# Nanobody recognition of a DUF2141 protein

The target, a DUF2141 domain-containing protein from Alphaproteobacteria: MFKPALIAALVGLVAQPVNAETLTVHFSKLTPKGTLMVALYKGEEAYKGGKPAAAQQVTVSADTATATFDVEPGQYGLKMFHDVNGNGKMDTNPFGMPVEPFAFSNNAKGRMGPATWADAVFEVKGDTTQDIAF

The starting nanobody: EVQLLESGGGEVQPGGSLRLSCAASGFTVGNSFMSWYRQAPGKQREWVSTINWFGVTYYAESVKGRFTISRDNAKNTLYLQMSSLRAEDTAVYYCAKAAFTSDGTGYSFYADYWGQGTLVTVKP

Computed backbone of the complex, before any changes:
């Protein structure tokens, strides 16, 4: 007497985890001192409004450094600056404004402010890298 | 059109406190380097304090520990909380928005917009 084996296919009960993607940011041409401030913005509104999704401070002891972020897939922009002197001292230009090295995703350049969203935007889909030269 | 409007100045006794405000329009305070400057009678304008778009703050040595720069991005407003005021703090205080450019070695910036100023008088 043959009993058929019941193969139960559990389809649709596996919840898809919300995957955090790894964004790796490689920095080069750093002055080997101070603190690198890295802010990651999700979407144009956050980028223009200065509301980061994540931020890191990286102690700089060499001319290169790395920061990693675990974030959801999407469109992002990076704003970064290198506080070469730390919080104790600030260089100024002839107009008395602070002078600090800073950078944006895609090595985009700012003119009258931070680089525009159009120039700085990149997509995180899977493991993603940004190579930023100061 | 970029506009900056300072308020909150007035007369105060030595050791007193004031809070200055700078209402901004035509740009986003949180996406700019914002600064306070002051000019005493017969003197050149001097830098007082800066806040960058990361919220990191910088102070002139003469005011460090007594003044606090802050902002409210929802109100698009910059503040300067002044305490332990001294006669040498008497000046017209200006808020300023930076513009900056990049070159192959870094970024430089300078104030491109100023408010009309608010007078702070610390009585002798």
């Amino acid at each position: 007497m043959f009993k058929p084996a019941l193969i139960a296919a559990l389809v649709g009960l596996v919840a898809q985890p919300v995957n955090a993607e790894t964004l790796t940011v490689h920095f080069s041409k750093l002055t080997p001192k101070g603190t690198l401030m890295v802010a990651l913005y999700k979407g144009e509104e956050a980028y223009k409004g200065g509301k980061p999704a994540a931020a890191q401070q990286v102690t700089v002891s060499a001319d290169t450094a790395t920061a990693t972020f675990d974030v959801e897939p999407g469109q992002y922009g990076l704003k970064m600056f290198h506080d070469v002197n730390g919080n104790g001292k600030m260089d100024t230009n002839p107009f008395g404004m602070p002078v600090e090295p800073f950078a944006f995703s895609n090595n985009a350049k700012g003119r009258m402010g931070p680089a525009t969203w159009a120039d700085a935007v990149f997509e995180v889909k899977g493991d993603t890298t940004q190579d930023i030269a100061f | 059109e970029v506009q900056l409007l300072e308020s909150g100045g007035g007369e105060v006794q030595p050791g007193g406190s004031l809070r200055l405000s700078c209402a901004a329009s035509g740009f986003t305070v949180g996406n700019s380097f914002m600064s306070w400057y002051r000019q005493a009678p017969g003197k050149q304008r001097e830098w007082v304090s800066t806040i960058n778009w990361f919220g990191v703050t910088y102070y002139a040595e003469s005011v460090k520990g007594r003044f606090t720069i802050s902002r409210d991005n929802a109100k698009n407003t910059l503040y300067l909380q002044m305490s332990s005021l001294r006669a040498e703090d008497t000046a017209v205080y200006y808020c300023a928005k930076a513009a900056f450019t990049s070159d192959g070695t870094g970024y430089s910036f300078y104030a491109d917009y100023w408010g009309q100023g608010t007078l702070v008088t610390v009585k002798p």

The site combines strands and loops. The target's strands present Met37, Ala39, Phe81, Phe102 and Phe104, a nonpolar surface bordered by Lys79. Its loops, from Met90 to Pro101 and Lys109 to Pro114, offer methionines, prolines and backbone groups able to form hydrogen bonds. Initially, the binder's CDR2 lies mainly against the strands, CDR3 reaches across to the loops, and CDR1 meets target Lys48 and Lys79.

All structures and binding outcomes here are computed predictions, not measurements. Numbering is sequential along each chain, and residues are the binder's unless assigned to the target. Each step edits the incumbent, the best design so far.

## Step 1

Asn31→Ile/Asn52→Phe/Trp53→Ile ranks lower than the starting design, which remains the incumbent. In CDR1, Asn31 hydrogen-bonds to target Lys79, as an isoleucine side chain cannot. In CDR2, Trp53 covers target Phe102, Phe104 and Pro114, while Asn52 grazes target Phe81. The variant cannot be placed reliably, so the lost bond is only a possible cause.

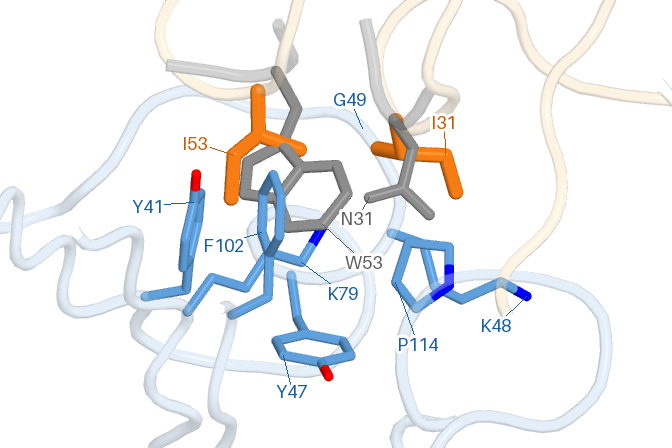
Trp53→Ile and Asn31→Ile, with old side chains gray, new ones orange, and target residues including Lys48, Lys79 and Phe102 blue. Only one of the repeated predictions is pictured each time, with dashes for its possible hydrogen bonds; some don't hold up in repeat predictions, and the text doesn't count them.

## Step 2

Trp53→Leu is predicted to be beneficial and is kept. Leucine gives up target Phe104 but retains target Phe102 and Pro114. Asn52 and Phe54 now also reach target Phe102, and Phe100 gains a backbone hydrogen bond with target Gly113. The smaller nonpolar side chain plausibly lets its neighbours settle closer.

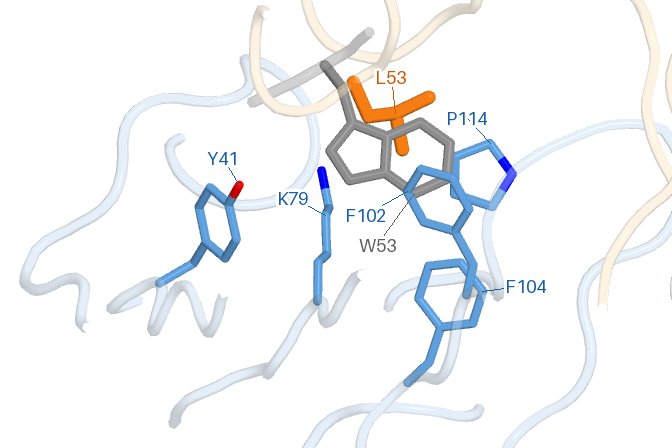
Trp53→Leu beside target Phe102, Phe104 and Pro114.

## Step 3

With Thr101→Asp/Ser102→Asn/Thr105→Gly in CDR3, the design ranks higher and becomes the incumbent. The old residues only skim the target. Asp101 now hydrogen-bonds to the backbone of target Met112, and Asn102 pairs backbone to backbone with target Gly110. Nearby, Asp103 gains a bond to target Asn93. Gly105 has no lasting contact, though its flexibility may help the loop turn. No edit can be credited alone.

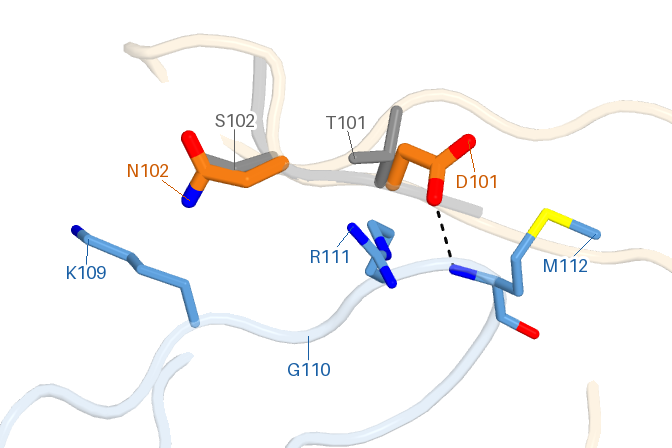
Thr101→Asp and Ser102→Asn alongside target Lys109 to Met112.

## Step 4

Asn31→Trp/Leu53→Glu/Tyr58→Arg ranks far lower and is discarded. In the incumbent, Asn31 hydrogen-bonds to target Lys48 and Lys79, Leu53 rests on target Phe102, and Tyr58 of CDR2 lies against target Met90 while bonding to target Glu100. No dependable pose emerges for the variant. Burying a carboxylate and losing the asparagine's bonds could both be costly.

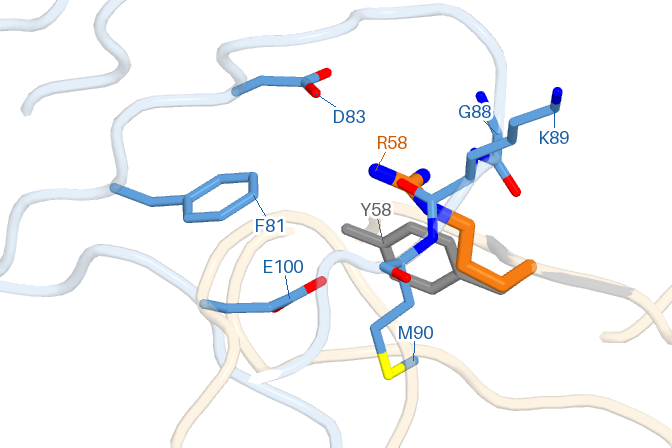
Tyr58→Arg, overlaid on the earlier pose, near target Gly88, Met90 and Glu100.

## Step 5

Tyr107→Ser is predicted to be deleterious, so the incumbent stands. This CDR3 tyrosine lies against target Phe102, Phe104 and Gly110 and hydrogen-bonds to the backbones of target Glu100 and Gly110. Serine makes no persistent contact. Asn102 picks up contacts with both target phenylalanines, apparently too little to replace the ring.

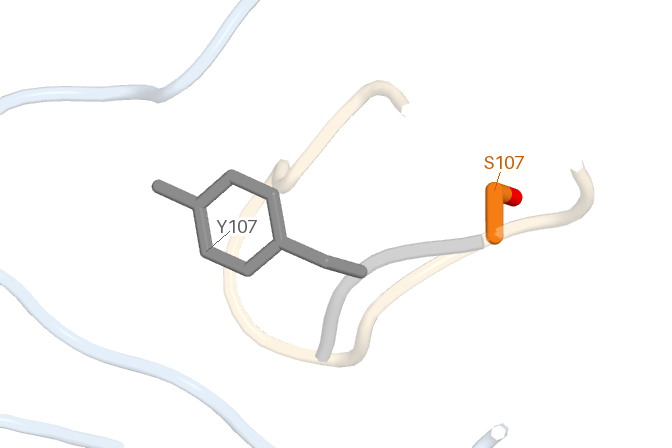
Tyr107→Ser, with the old binder overlaid on the new pose and no target residue close enough to draw.

## Step 6

Tyr107→Ser/Phe109→Val also ranks lower and is dropped. Ser107 bonds to the backbone of target Glu100 but lacks the tyrosine's packing. Val109 keeps contact with target Pro98, losing the backbone bond there and the ring's reach to target Met90 and Glu100. Shrinking both aromatics probably leaves CDR3 less well packed, even though Phe100 gains target Phe102 and Phe104.

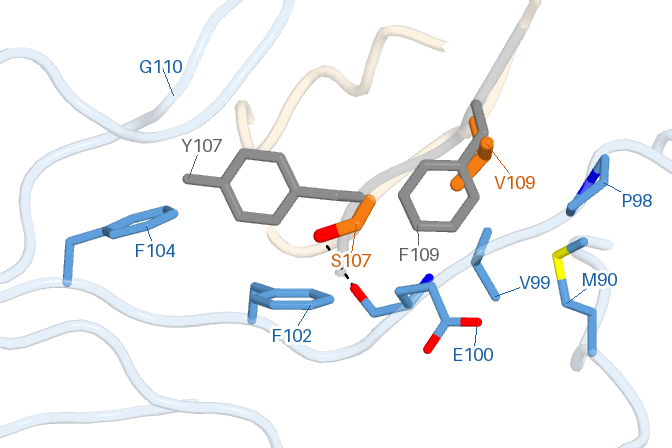
Tyr107→Ser and Phe109→Val among target Met90, Pro98, Glu100 and Phe102.

## Step 7

Phe54→Ile/Tyr107→Ser/Phe109→Val ranks higher, and all three edits carry forward. Ile54 keeps target Met37, Ala39, Lys79 and Phe81 while releasing target Met80 and Phe102. The binder shifts: Ser107 bonds to the backbones of target Val99 and Phe102, Val109 meets target Val99, and Leu53 reaches target Phe104.

Only Phe54→Ile separates this variant from that of step 6, so it accounts for the difference in this background. A more compact side chain on the strands may permit a seating that suits the slimmer CDR3.

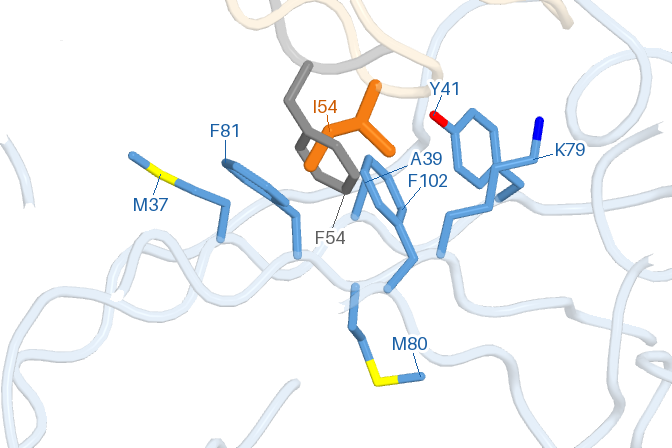
Phe54→Ile against target Met37, Ala39, Lys79 and Phe81.

## Step 8

Gly30→Thr/Asn31→Tyr/Phe100→His is predicted to be strongly deleterious and is set aside. Gly30 only brushes target Gly49, but Asn31 bonds to target Lys79, and Phe100 nestles against target Phe102, Phe104 and Gly113. The variant's placement is uncertain. Polar histidine may suit that patch poorly, and tyrosine may be too long to reproduce the asparagine's bond.

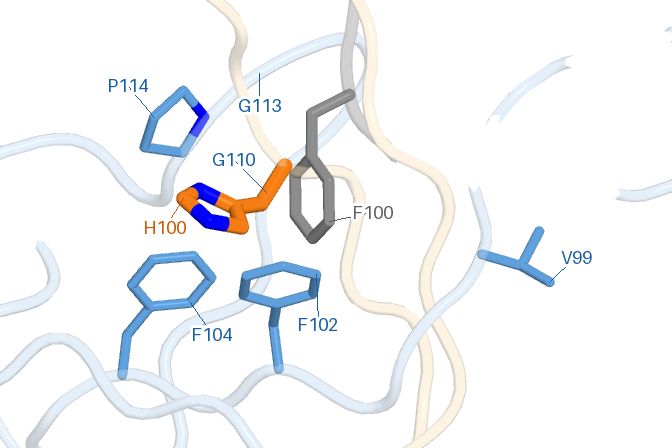
Phe100→His near target Phe102, Phe104 and Gly113.

## Step 9

Tyr110→Lys/Ala111→Val ranks higher, giving a new incumbent. Previously, this end of CDR3 hardly engages the target. Lys110 now lies along target Phe95 and Gly96, while Val111 rests on target Pro94 and forms a backbone hydrogen bond with it. Framework Trp47 and Trp114 gain target Thr92 and Pro94, respectively. Engaging this loop seems to outweigh the contacts Asp101 loses with target Arg111 and Met112, although the two edits cannot be separated.

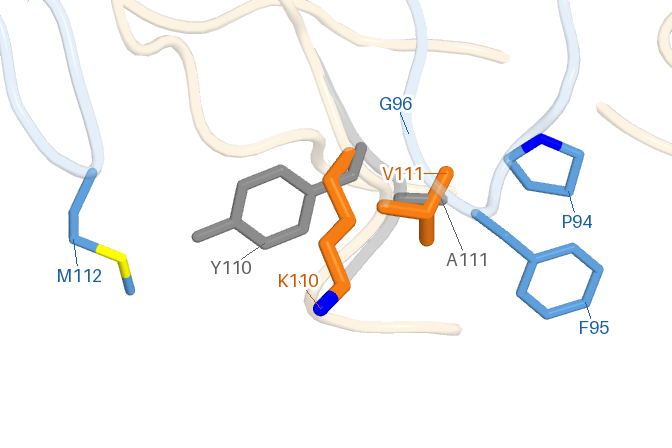
Tyr110→Lys and Ala111→Val beside target Pro94, Phe95 and Gly96.

## Step 10

After Asn52→Glu/Leu53→Asp/Phe100→Asn, the design ranks far lower and is rejected. All three original residues touch target Phe102, and Leu53 and Phe100 also cover target Phe104. The replacements yield no trustworthy pose. A likely difficulty is stripping water from charged and polar groups against rings that offer little in return.

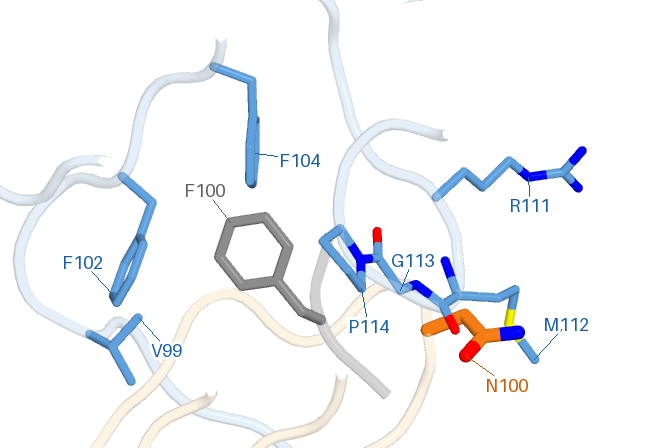
Phe100→Asn, overlaid on the earlier pose, near target Phe102, Phe104 and Gly113.

## Step 11

Tyr58→Phe/Ser107→Arg is predicted to be highly deleterious, and neither edit is kept. Phe58 retains target Met90 and trades target Gly88 for Phe81. Ser107 touches target Pro101 and bonds to the backbones of target Val99 and Phe102, whereas arginine finds no stable partner, and the binder moves. The long side chain may not fit so close to the target backbone.

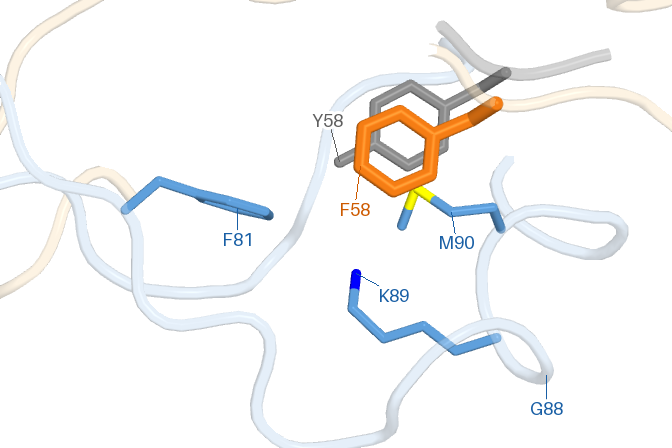
Tyr58→Phe among target Phe81, Gly88 and Met90.

## Step 12

Phe100→Val/Val109→Leu/Asp112→Ile ranks far lower, leaving the incumbent in place. Val100 preserves the backbone bonds to target Met112 and Gly113 but no longer reaches target Phe104. Leu109 keeps target Val99 without the backbone bond to target Met97. Ile112 makes fuller contact with target Met112 than aspartate does, which appears insufficient to offset these losses.

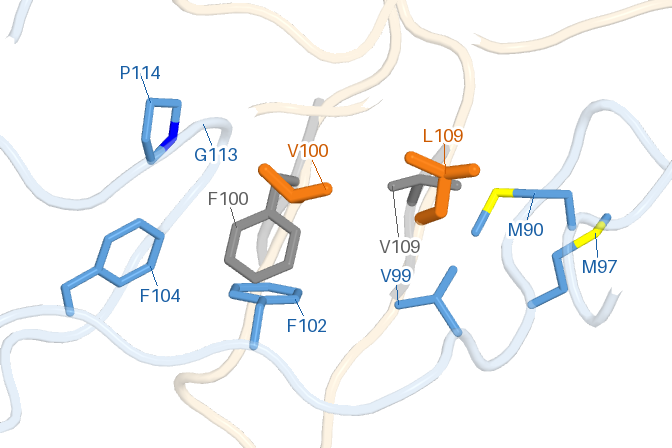
Phe100→Val and Val109→Leu with target Met97, Val99, Phe102 and Phe104.

## Step 13

Gly30→Asp/Ala99→Phe/Ser108→Asp is predicted to be strongly deleterious and goes no further. Asp30 sits more fully against target Gly49, Phe99 meets target Met112 as alanine does, and Asp108 loses the serine's faint contact with target Met97 to Val99. The binder shifts, separating Trp47 from target Thr92 and Thr50 from target Met90. The local contacts do not explain so large a drop.

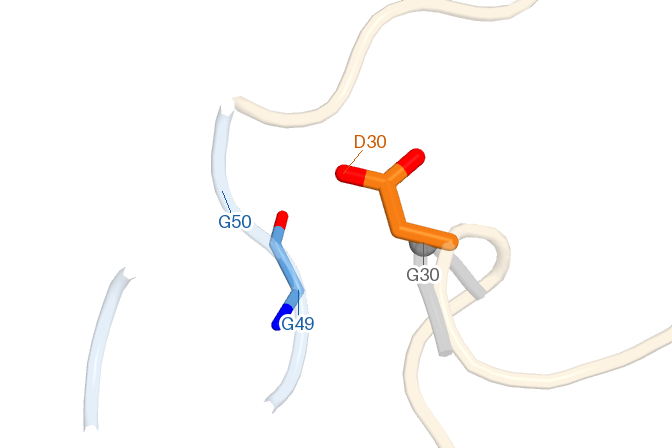
Gly30→Asp beside target Gly49 and Gly50.

## Step 14

Thr28→Ile/Ile54→Phe/Val111→Met ranks far lower and is not retained. Ile28 firms up a marginal contact with target Gly49, and Phe54 regains target Met80 and Phe102. Met111 meets target Met97, abandoning the valine's packing and backbone bond at target Pro94, and the pose changes. The result agrees with steps 7 and 9 without isolating a cause.

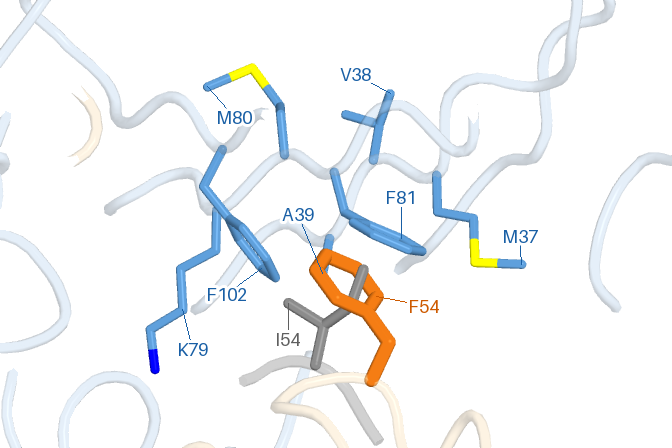
Ile54→Phe against target Met37, Met80, Phe81 and Phe102.

## Step 15

Asn52→Met/Ile54→Trp/Phe100→Trp is predicted to be highly deleterious, and the incumbent stays. Asn52 and Phe100 share target Phe102, while Ile54 sits nearby on target Ala39 and Phe81. Enlarging all three could overcrowd the strands, but there is no reliable pose to confirm this.

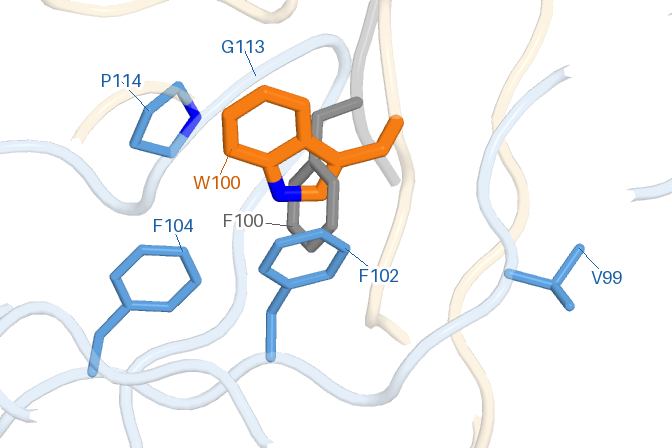
Phe100→Trp near target Phe102, Phe104 and Pro114.

## Step 16

Asp103→Ser/Ser108→Arg/Val109→Met is predicted to be roughly neutral and is not adopted. Ser103 loses contact with target Lys109 but keeps the backbone bond to target Gly110. Arg108 settles against target Met97 and Pro98, which serine only grazes. Met109 adds target Met90 while preserving the valine's contacts, including its backbone bond to target Met97. These positions may tolerate change when their backbone pairing survives.

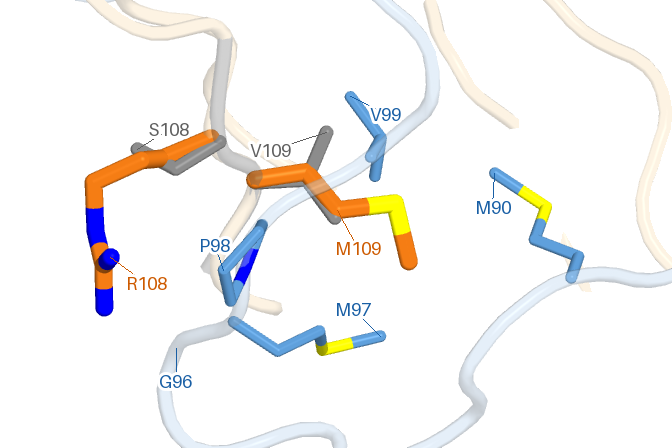
Val109→Met and Ser108→Arg with target Met90, Met97, Pro98 and Val99.

## Step 17

Leu53→Phe/Lys110→Gly ranks far lower and is discarded. Phe53 keeps the leucine's partners and adds target Lys79, whereas Gly110 loses target Gly96 and scarcely reaches target Phe95. The binder shifts, and Ile54 leaves target Met37. Extra bulk at 53, lost packing at 110, or both may be responsible.

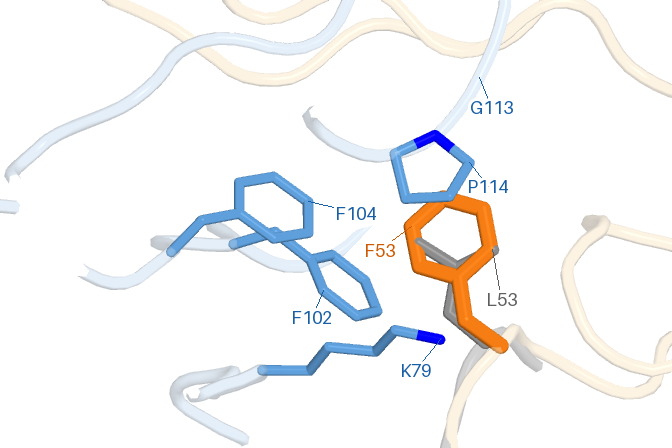
Leu53→Phe beside target Lys79, Phe102, Phe104 and Pro114.

## The resulting design

The best design, reached at step 9: EVQLLESGGGEVQPGGSLRLSCAASGFTVGNSFMSWYRQAPGKQREWVSTINLIGVTYYAESVKGRFTISRDNAKNTLYLQMSSLRAEDTAVYYCAKAAFDNDGGGSSVKVDYWGQGTLVTVKP

It combines the edits of steps 2, 3, 7 and 9 and ranks far higher than the start, with a confidently predicted interface.

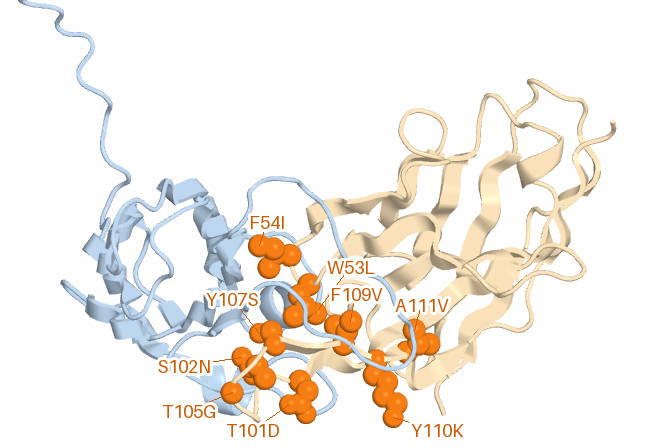
The final complex, with the target pale blue, the binder pale orange, and side chains that differ from the start as orange spheres.

## What this target wants

On the strands, the predictions favor medium-sized aliphatic side chains: Leu53 over target Phe102, Phe104 and Pro114, and Ile54 over target Met37, Ala39 and Phe81, the latter alongside small residues at 107 and 109. Phe100 completes the nonpolar cluster, and Asn31 supplies a hydrogen bond to target Lys79. Every variant replacing either ranks lower, though always with other edits present.

Along the loops, the predictions favor a CDR3 that follows the target backbone. Phe100, Asn102 and Asp103 bond within target Gly110 to Gly113, while Ser107, Val109 and Val111 pair with target Val99, Met97 and Pro94, respectively. Lys110 lays a long side chain beside target Phe95. Positions 103, 108 and 109 appear to allow some variety.

The predictions disfavor combinations that bring acidic or polar groups onto the target's phenylalanines, enlarge positions 52 to 54, or break the backbone pairing of CDR3. Added contacts alone do not ensure a higher rank, and a side chain's predicted value depends on how the rest of the binder sits.